The target is a bacterial fluoroacetyl-CoA-specific thioesterase-like domain-containing protein.

Target sequence: MKTESLMPGLTRTQTYETGERMRATQLQSDVFSTPAMIGLMEGTCVRLTEPFLDENEQTVGIHVDVYHTAATKIGQSVTITAELLEVKGNKIRYAVTAKNDSGTQIGHGTHWRAVINTKKFSKE

Starting minibinder sequence: SNYDYEVDLVIYSDILRPGEEYEVTVYAYDENGNEVDRRRSRLRKNREVTFRIRSKRPVRYRMRFRT

This is the structural model for those sequences.
């Protein structure tokens, strides 16, 4: 990884439309689900630091500490911000936040990813 | 410890309706895509759920939520 480029304060903000695959339940709710929020947060962290990895490297999630604090109706957009907080060896720590179309912060927390050799994780 | 890798998940959700809960299963896979651990708990409104998976080898997680 290009460690001189992985500086604290790097950010990525990305907006996602929510859809049926992101519902809290299939039967009783048209609310944006907690697992979908976590997945979008993780994906935004991956995209933030991917440009600074070597071609044989990727990251894997090793820590999630997140709070989903407000509901969002499916069909609205969710905006995720990931911020690089720290690089410690092969580990990267991020702050993550989520906001909906109303501007309400609907989630927040921290996430860690480990940089690994992609040859060892050729599947999945 | 004897482990170089730890997957540690803390999830809190306040968007579930009264009486709703998810069964959350966390799977850990090794470098070859083999499942090496599996943990399960229930996510309820206003309660944290925690999963801890420790390994001597790099692992990645996947989560599955079920009603």
């Amino acid at each position: 990884m290009k460690t001189e480029s992985l500086m604290p304060g790097l950010t990525r903000t990305q907006t996602y439309e929510t859809g049926e695959r992101m519902r809290a339940t299939q039967l009783q709710s048209d609310v944006f689900s907690t697992p979908a929020m976590i997945g979008l947060m993780e994906g935004t962290c991956v995209r933030l630091t991917e440009p600074f990895l070597d071609e044989n490297e990727q990251t894997v999630g090793i820590h999630v500490d997140v709070y989903h604090t407000a509901a969002t109706k499916i069909g609205q957009s969710v905006t995720i911000t990931a911020e690089l907080l720290e690089v410690k060896g092969n580990k990267i720590r991020y702050a993550v936040t989520a906001k909906n179309d109303s501007g309400t912060q609907i989630g927040h927390g921290t996430h860690w990813r480990a940089v690994i050799n992609t040859k060892k994780f050729s599947k999945e | 410890s004897n482990y170089d890798y730890e997957v540690d998940l803390v999830i809190y959700s306040d968007i579930l309706r009264p009486g709703e809960e998810y069964e959350v299963t966390v799977y850990a896979y090794d470098e070859n895509g083999n499942e090496v651990d599996r943990r399960r708990s229930r996510l309820r409104k206003n309660r944290e759920v925690t999963f801890r998976i420790r390994s001597k080898r790099p692992v990645r997680y996947r989560m599955r939520f079920r009603t």

All structures and binding outcomes described here come from computation, and none has been measured.

The first mutant, I11A, underperforms the starting design in silico. I11, in the binder's first strand, rests against target I38, whereas alanine only grazes target I38 and V66. The shorter side chain probably leaves this hydrophobic patch poorly covered, and isoleucine stays.

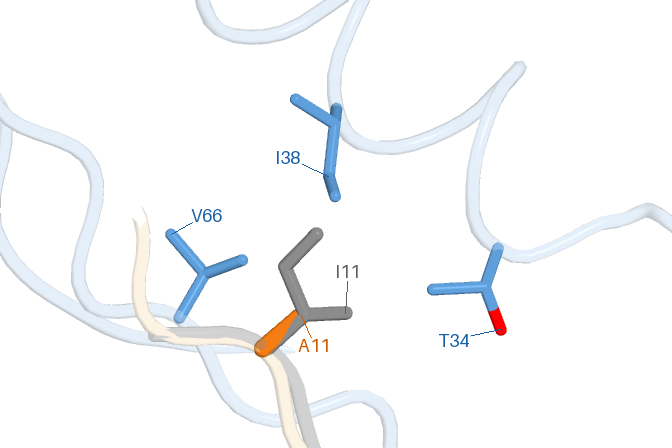
I11A beside target T34, I38 and V66, with the old side chain in gray, the new one in orange and target residues in blue. Only one of the repeated predictions is pictured each time, with dashes for its possible hydrogen bonds; the discussion ignores those that don't recur across predictions.

D14P/R62A is predicted to bind far more weakly than the starting design. Binder loop residue D14 makes a backbone hydrogen bond with target H68 and touches target T69, while R62, in the binder's fifth strand, has no consistent target contact. The mutant cannot be placed reliably on the target. Proline lacks an amide hydrogen and restricts the backbone, so it may disrupt the pairing, but the effects of the two mutations cannot be separated.

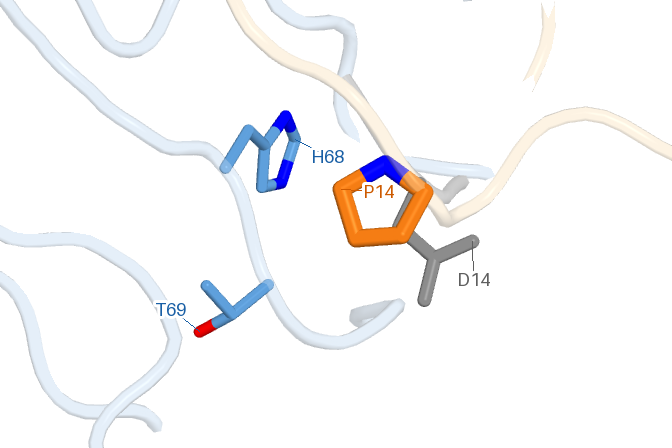
D14P with target H68 and T69.

E6R is predicted to be neutral and is not kept. Glutamate and arginine alike only brush target I62 from this first-strand position, which may be why reversing the charge matters so little.

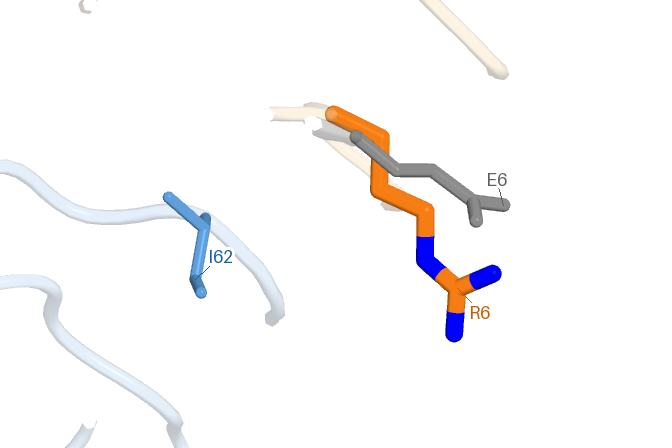
E6R next to target I62.

D8R/L9I outperforms the starting design in silico and becomes the best design so far. In the binder's first strand, R8 retains the backbone hydrogen bonds with target I62 and V64, and adds contact with target H63 and a salt bridge to target D65. Binder I9 lies against target V64 as leucine does, but its β-branched side chain generally suits a strand better. Either charge pairing or strand preference could contribute, and this mutant alone does not distinguish them.

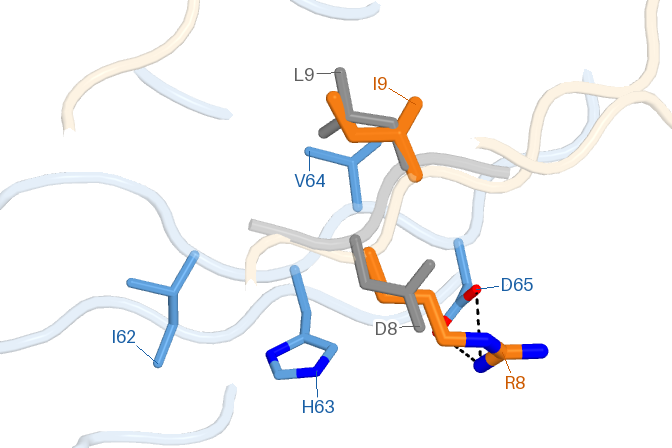
D8R/L9I along target I62, H63, V64 and D65.

M63A is computed to be unfavorable relative to the best design so far. M63, in the binder's fifth strand, makes only light contact with target I38, and alanine has no consistent contact at all. Methionine may fill useful space at the interface or support neighboring binder side chains, and it is retained.

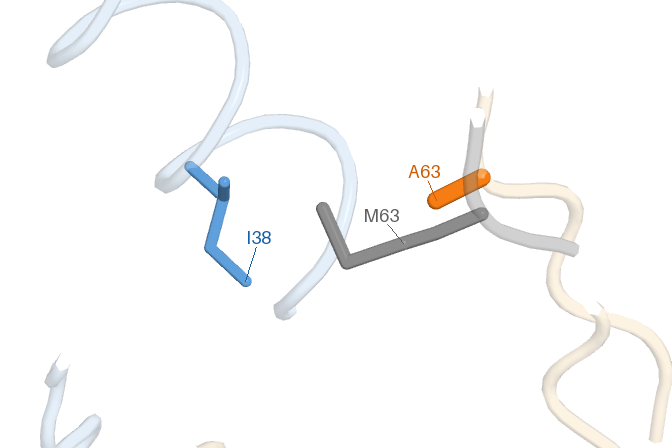
M63A near target I38.

D14I is predicted to bind far more tightly and joins D8R/L9I in the best design so far. The backbone hydrogen bond with target H68 persists, and isoleucine extends the contact from target T69 to A70. A nonpolar side chain plausibly suits this loop better than aspartate, which is costly to remove from water. Elsewhere, binder Y61 gains a backbone hydrogen bond with target G61, as does binder E31 with target F121, so the benefit may not be purely local.

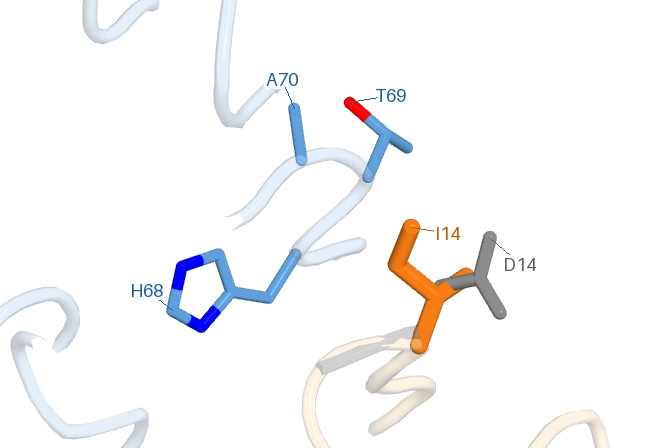
D14I with target H68, T69 and A70.

By the score, V10W/Y12V is far inferior to the best design so far. Both first-strand positions keep their backbone pairing, which spans target V64, V66 and H68, and their side chains still meet target D65 and Y67, respectively. Binder I14 loses contact with target A70, but the contacts do little to explain so large a drop. Tryptophan may be too bulky, or valine too small to replace an aromatic ring.

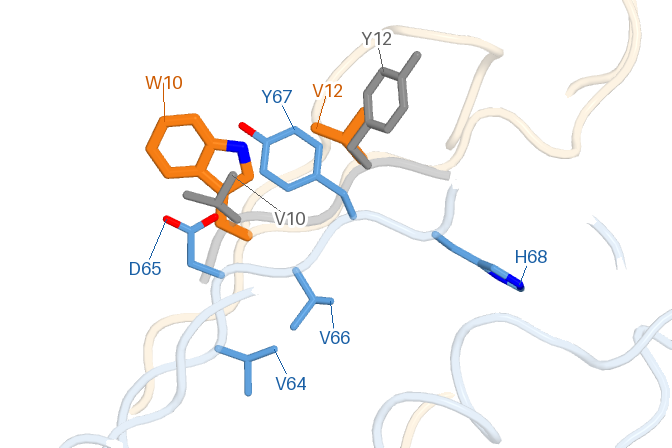
V10W/Y12V along target residues V64 to H68.

V10T is predicted to be strongly deleterious. Threonine preserves the backbone bonds with target V64 and V66 and even adds a hydrogen bond to target D65. Since it is close to valine in shape, the likely cost is polarity: the new bond may not repay the partial burial of a hydroxyl group. The binder keeps V10.

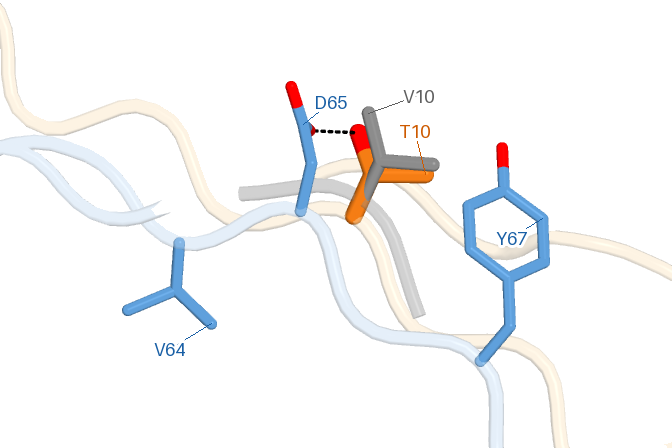
V10T among target V64, D65 and Y67.

T67Y, at the binder's C-terminus, underperforms by a wide margin in silico. Threonine hydrogen-bonds to target Q26 and sits against target Q26 and L27. Tyrosine instead touches target T25 and Q26 without that bond, and binder E31 loses its contact with target F121. A small polar residue seems to fit beside this target loop better than a large ring.

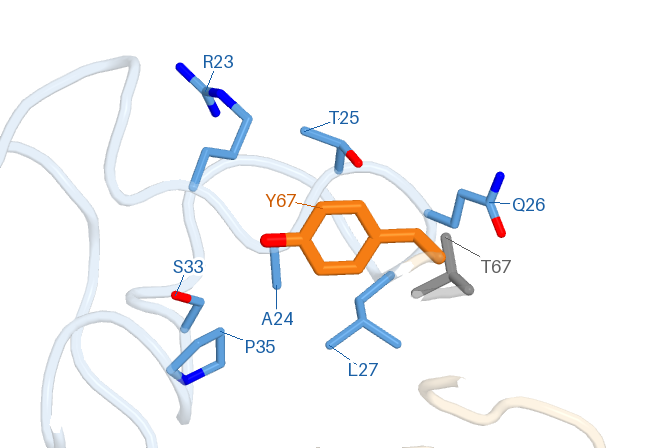
T67Y beside target residues R23 to L27, S33 and P35.

Y61W is computed to be highly unfavorable. From the binder's fifth strand, Y61 hydrogen-bonds to target E42, pairs with the backbone of target G61, and nestles against target I62, H63, V64 and H111. Tryptophan keeps only the contact with V64. The site appears to suit a single ring tipped with a hydroxyl, an arrangement the larger indole cannot reproduce.

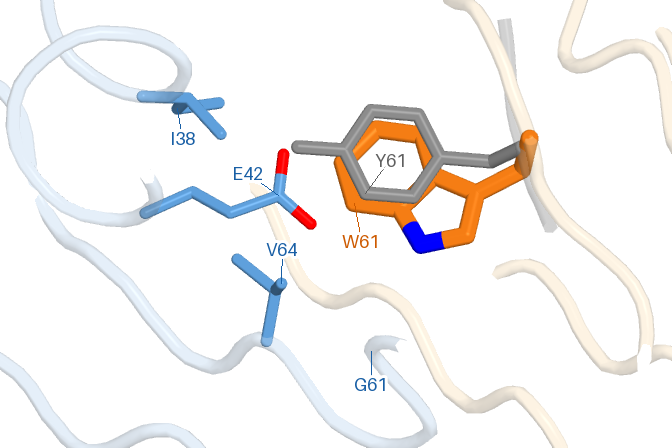
Y61W with target I38, E42, G61 and V64, the old binder being laid onto the new pose.

With E20R, the binder is predicted to bind much more weakly. Its loop residue E20 leans on target L27, whereas arginine finds no lasting partner and the binder shifts on the target. Contacts between binder Y22 and target P35, and between binder R60 and target F121, also disappear. The longer, oppositely charged side chain may disturb how the binder is seated.

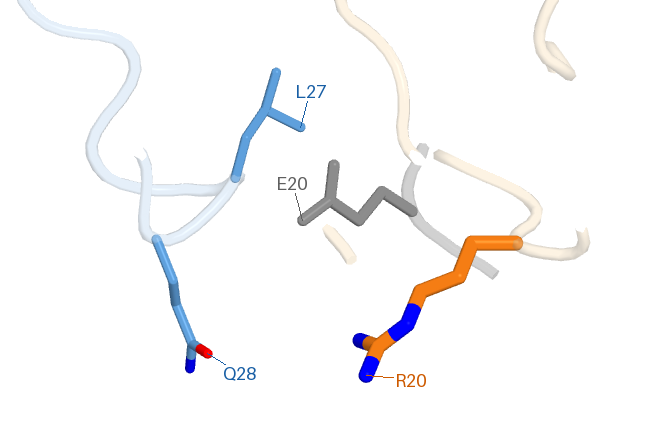
E20R near target L27 and Q28.

E20L is also far inferior by the score. Although hydrophobic, leucine hardly reaches target L27, and the binder again shifts and loses those same contacts. Because an uncharged replacement fares poorly too, positive charge alone is an unlikely explanation. Glutamate itself seems to help position this loop, and it stays.

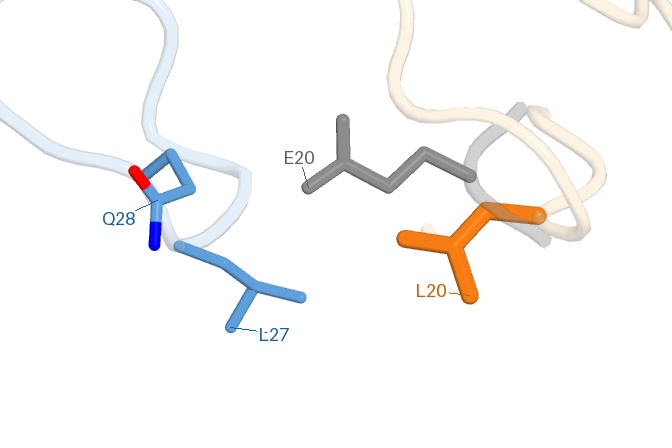
E20L near target L27 and Q28.

The reversion R8D is predicted to be neutral. In the best design so far, binder R8 no longer shows its salt bridge to target D65. Aspartate keeps the backbone pairing with target I62 and V64 and the contact with target H63, to which it adds a hydrogen bond from its backbone. This hints that L9I supplied the earlier gain, although the background now includes D14I. R8 is retained.

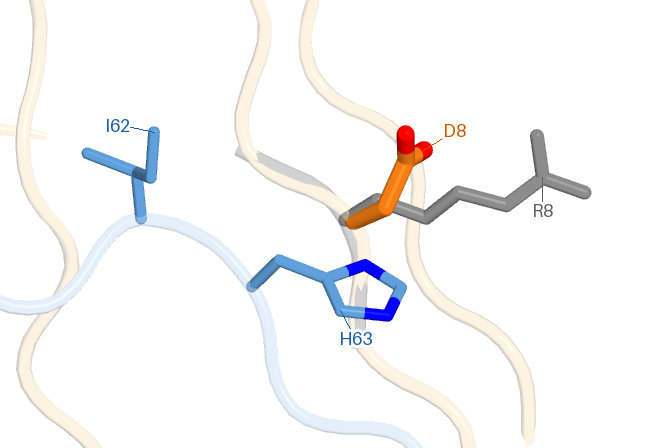
R8D with target I62 and H63.

N46G is predicted to be beneficial and is carried into the best design so far. Neither asparagine nor glycine makes a persistent target contact from this binder loop, so the contacts do not explain the gain. Glycine may ease a turn in the binder's own fold.

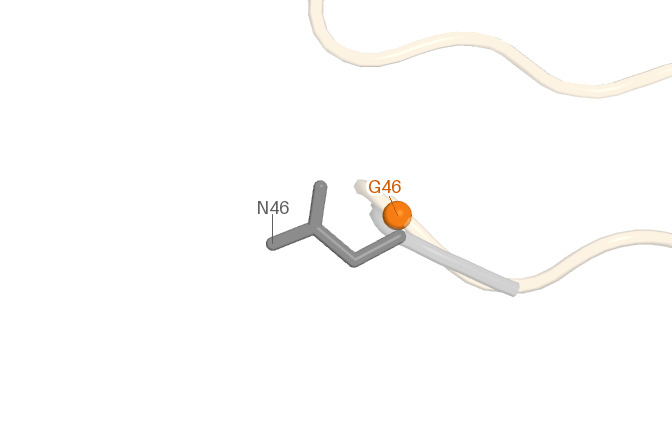
N46G, with no target residue close enough to be drawn.

V10A/S13N greatly underperforms the best design so far in silico. Binder A10 keeps the strand pairing and still touches target D65, but offers less nonpolar surface and a lower strand preference than valine. Binder N13 hydrogen-bonds to target T34 as serine does, yet loses the close packing against it. Nearby, binder I14 loses target A70, and binder E48 loses its hydrogen bond to target Y67 and sits near the like charge of target D65. Either mutation could be responsible, and neither is kept.

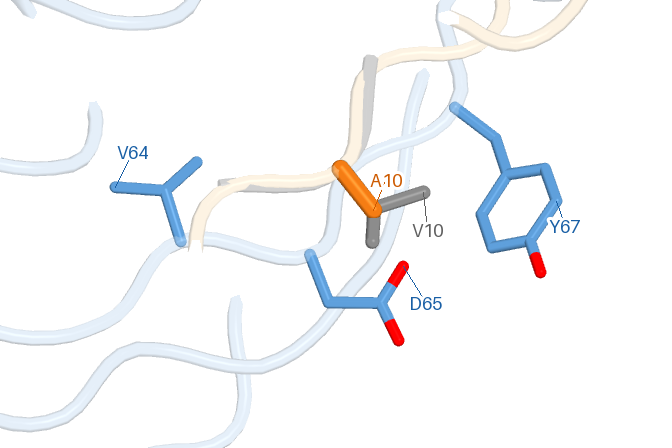
V10A among target V64, D65 and Y67.

M63W is computed to be unfavorable. Tryptophan maintains methionine's contact with target I38 and also reaches target V64, so extra contact does not ensure a better outcome. With alanine also unfavorable here, the position seems to prefer a flexible hydrophobic side chain of intermediate size.

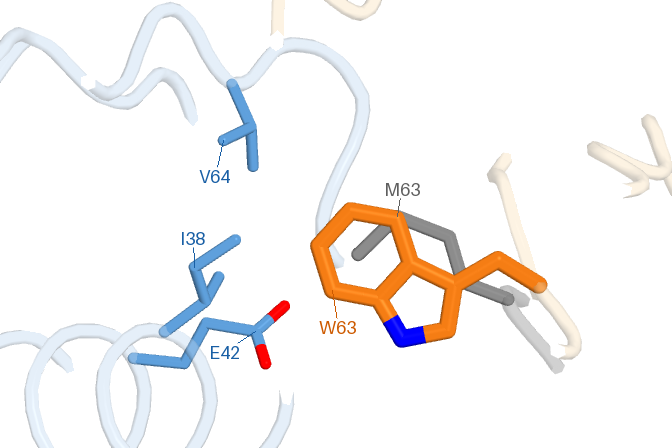
M63W with target I38, E42 and V64.

The best design overall carries D8R/L9I/D14I/N46G. It is predicted to bind far more tightly than the starting design, and its interface is modelled with confidence.

Final sequence: SNYDYEVRIVIYSIILRPGEEYEVTVYAYDENGNEVDRRRSRLRKGREVTFRIRSKRPVRYRMRFRT

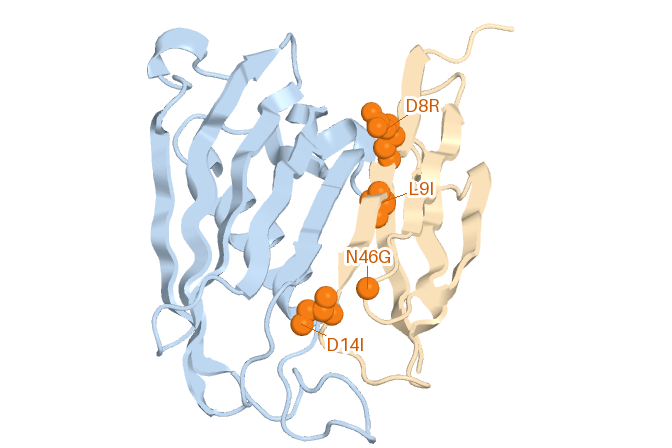
The final complex, with the target in pale blue, the binder in pale orange and side chains that differ from the start as orange spheres.

The predictions favor a binder whose residues 8 to 14 pair, backbone to backbone, with the target strand running from I62 to H68. Along this stretch they favor β-branched hydrophobic side chains: valine at 10, isoleucine at 11 against target I38, isoleucine at 14 against target T69 and A70, and possibly isoleucine at 9 against target V64. Binder Y12 and S13 meet target Y67 and T34 and are reasonable to keep, though neither is varied alone. Positions 6 and 8 tolerate either charge.

Beyond that strand, the predictions favor tyrosine at binder position 61 to reach target E42, methionine at 63 beside target I38, and threonine over tyrosine at 67. They also favor glutamate at 20, which in the final model touches target L27 and hydrogen-bonds to target Q28, and glycine at 46, away from the interface. The changes to avoid are a hydroxyl at 10, truncation at 11 or 63, larger rings at 61, 63 or 67, loss of the glutamate at 20, and probably proline at 14, where the backbone pairs with the target.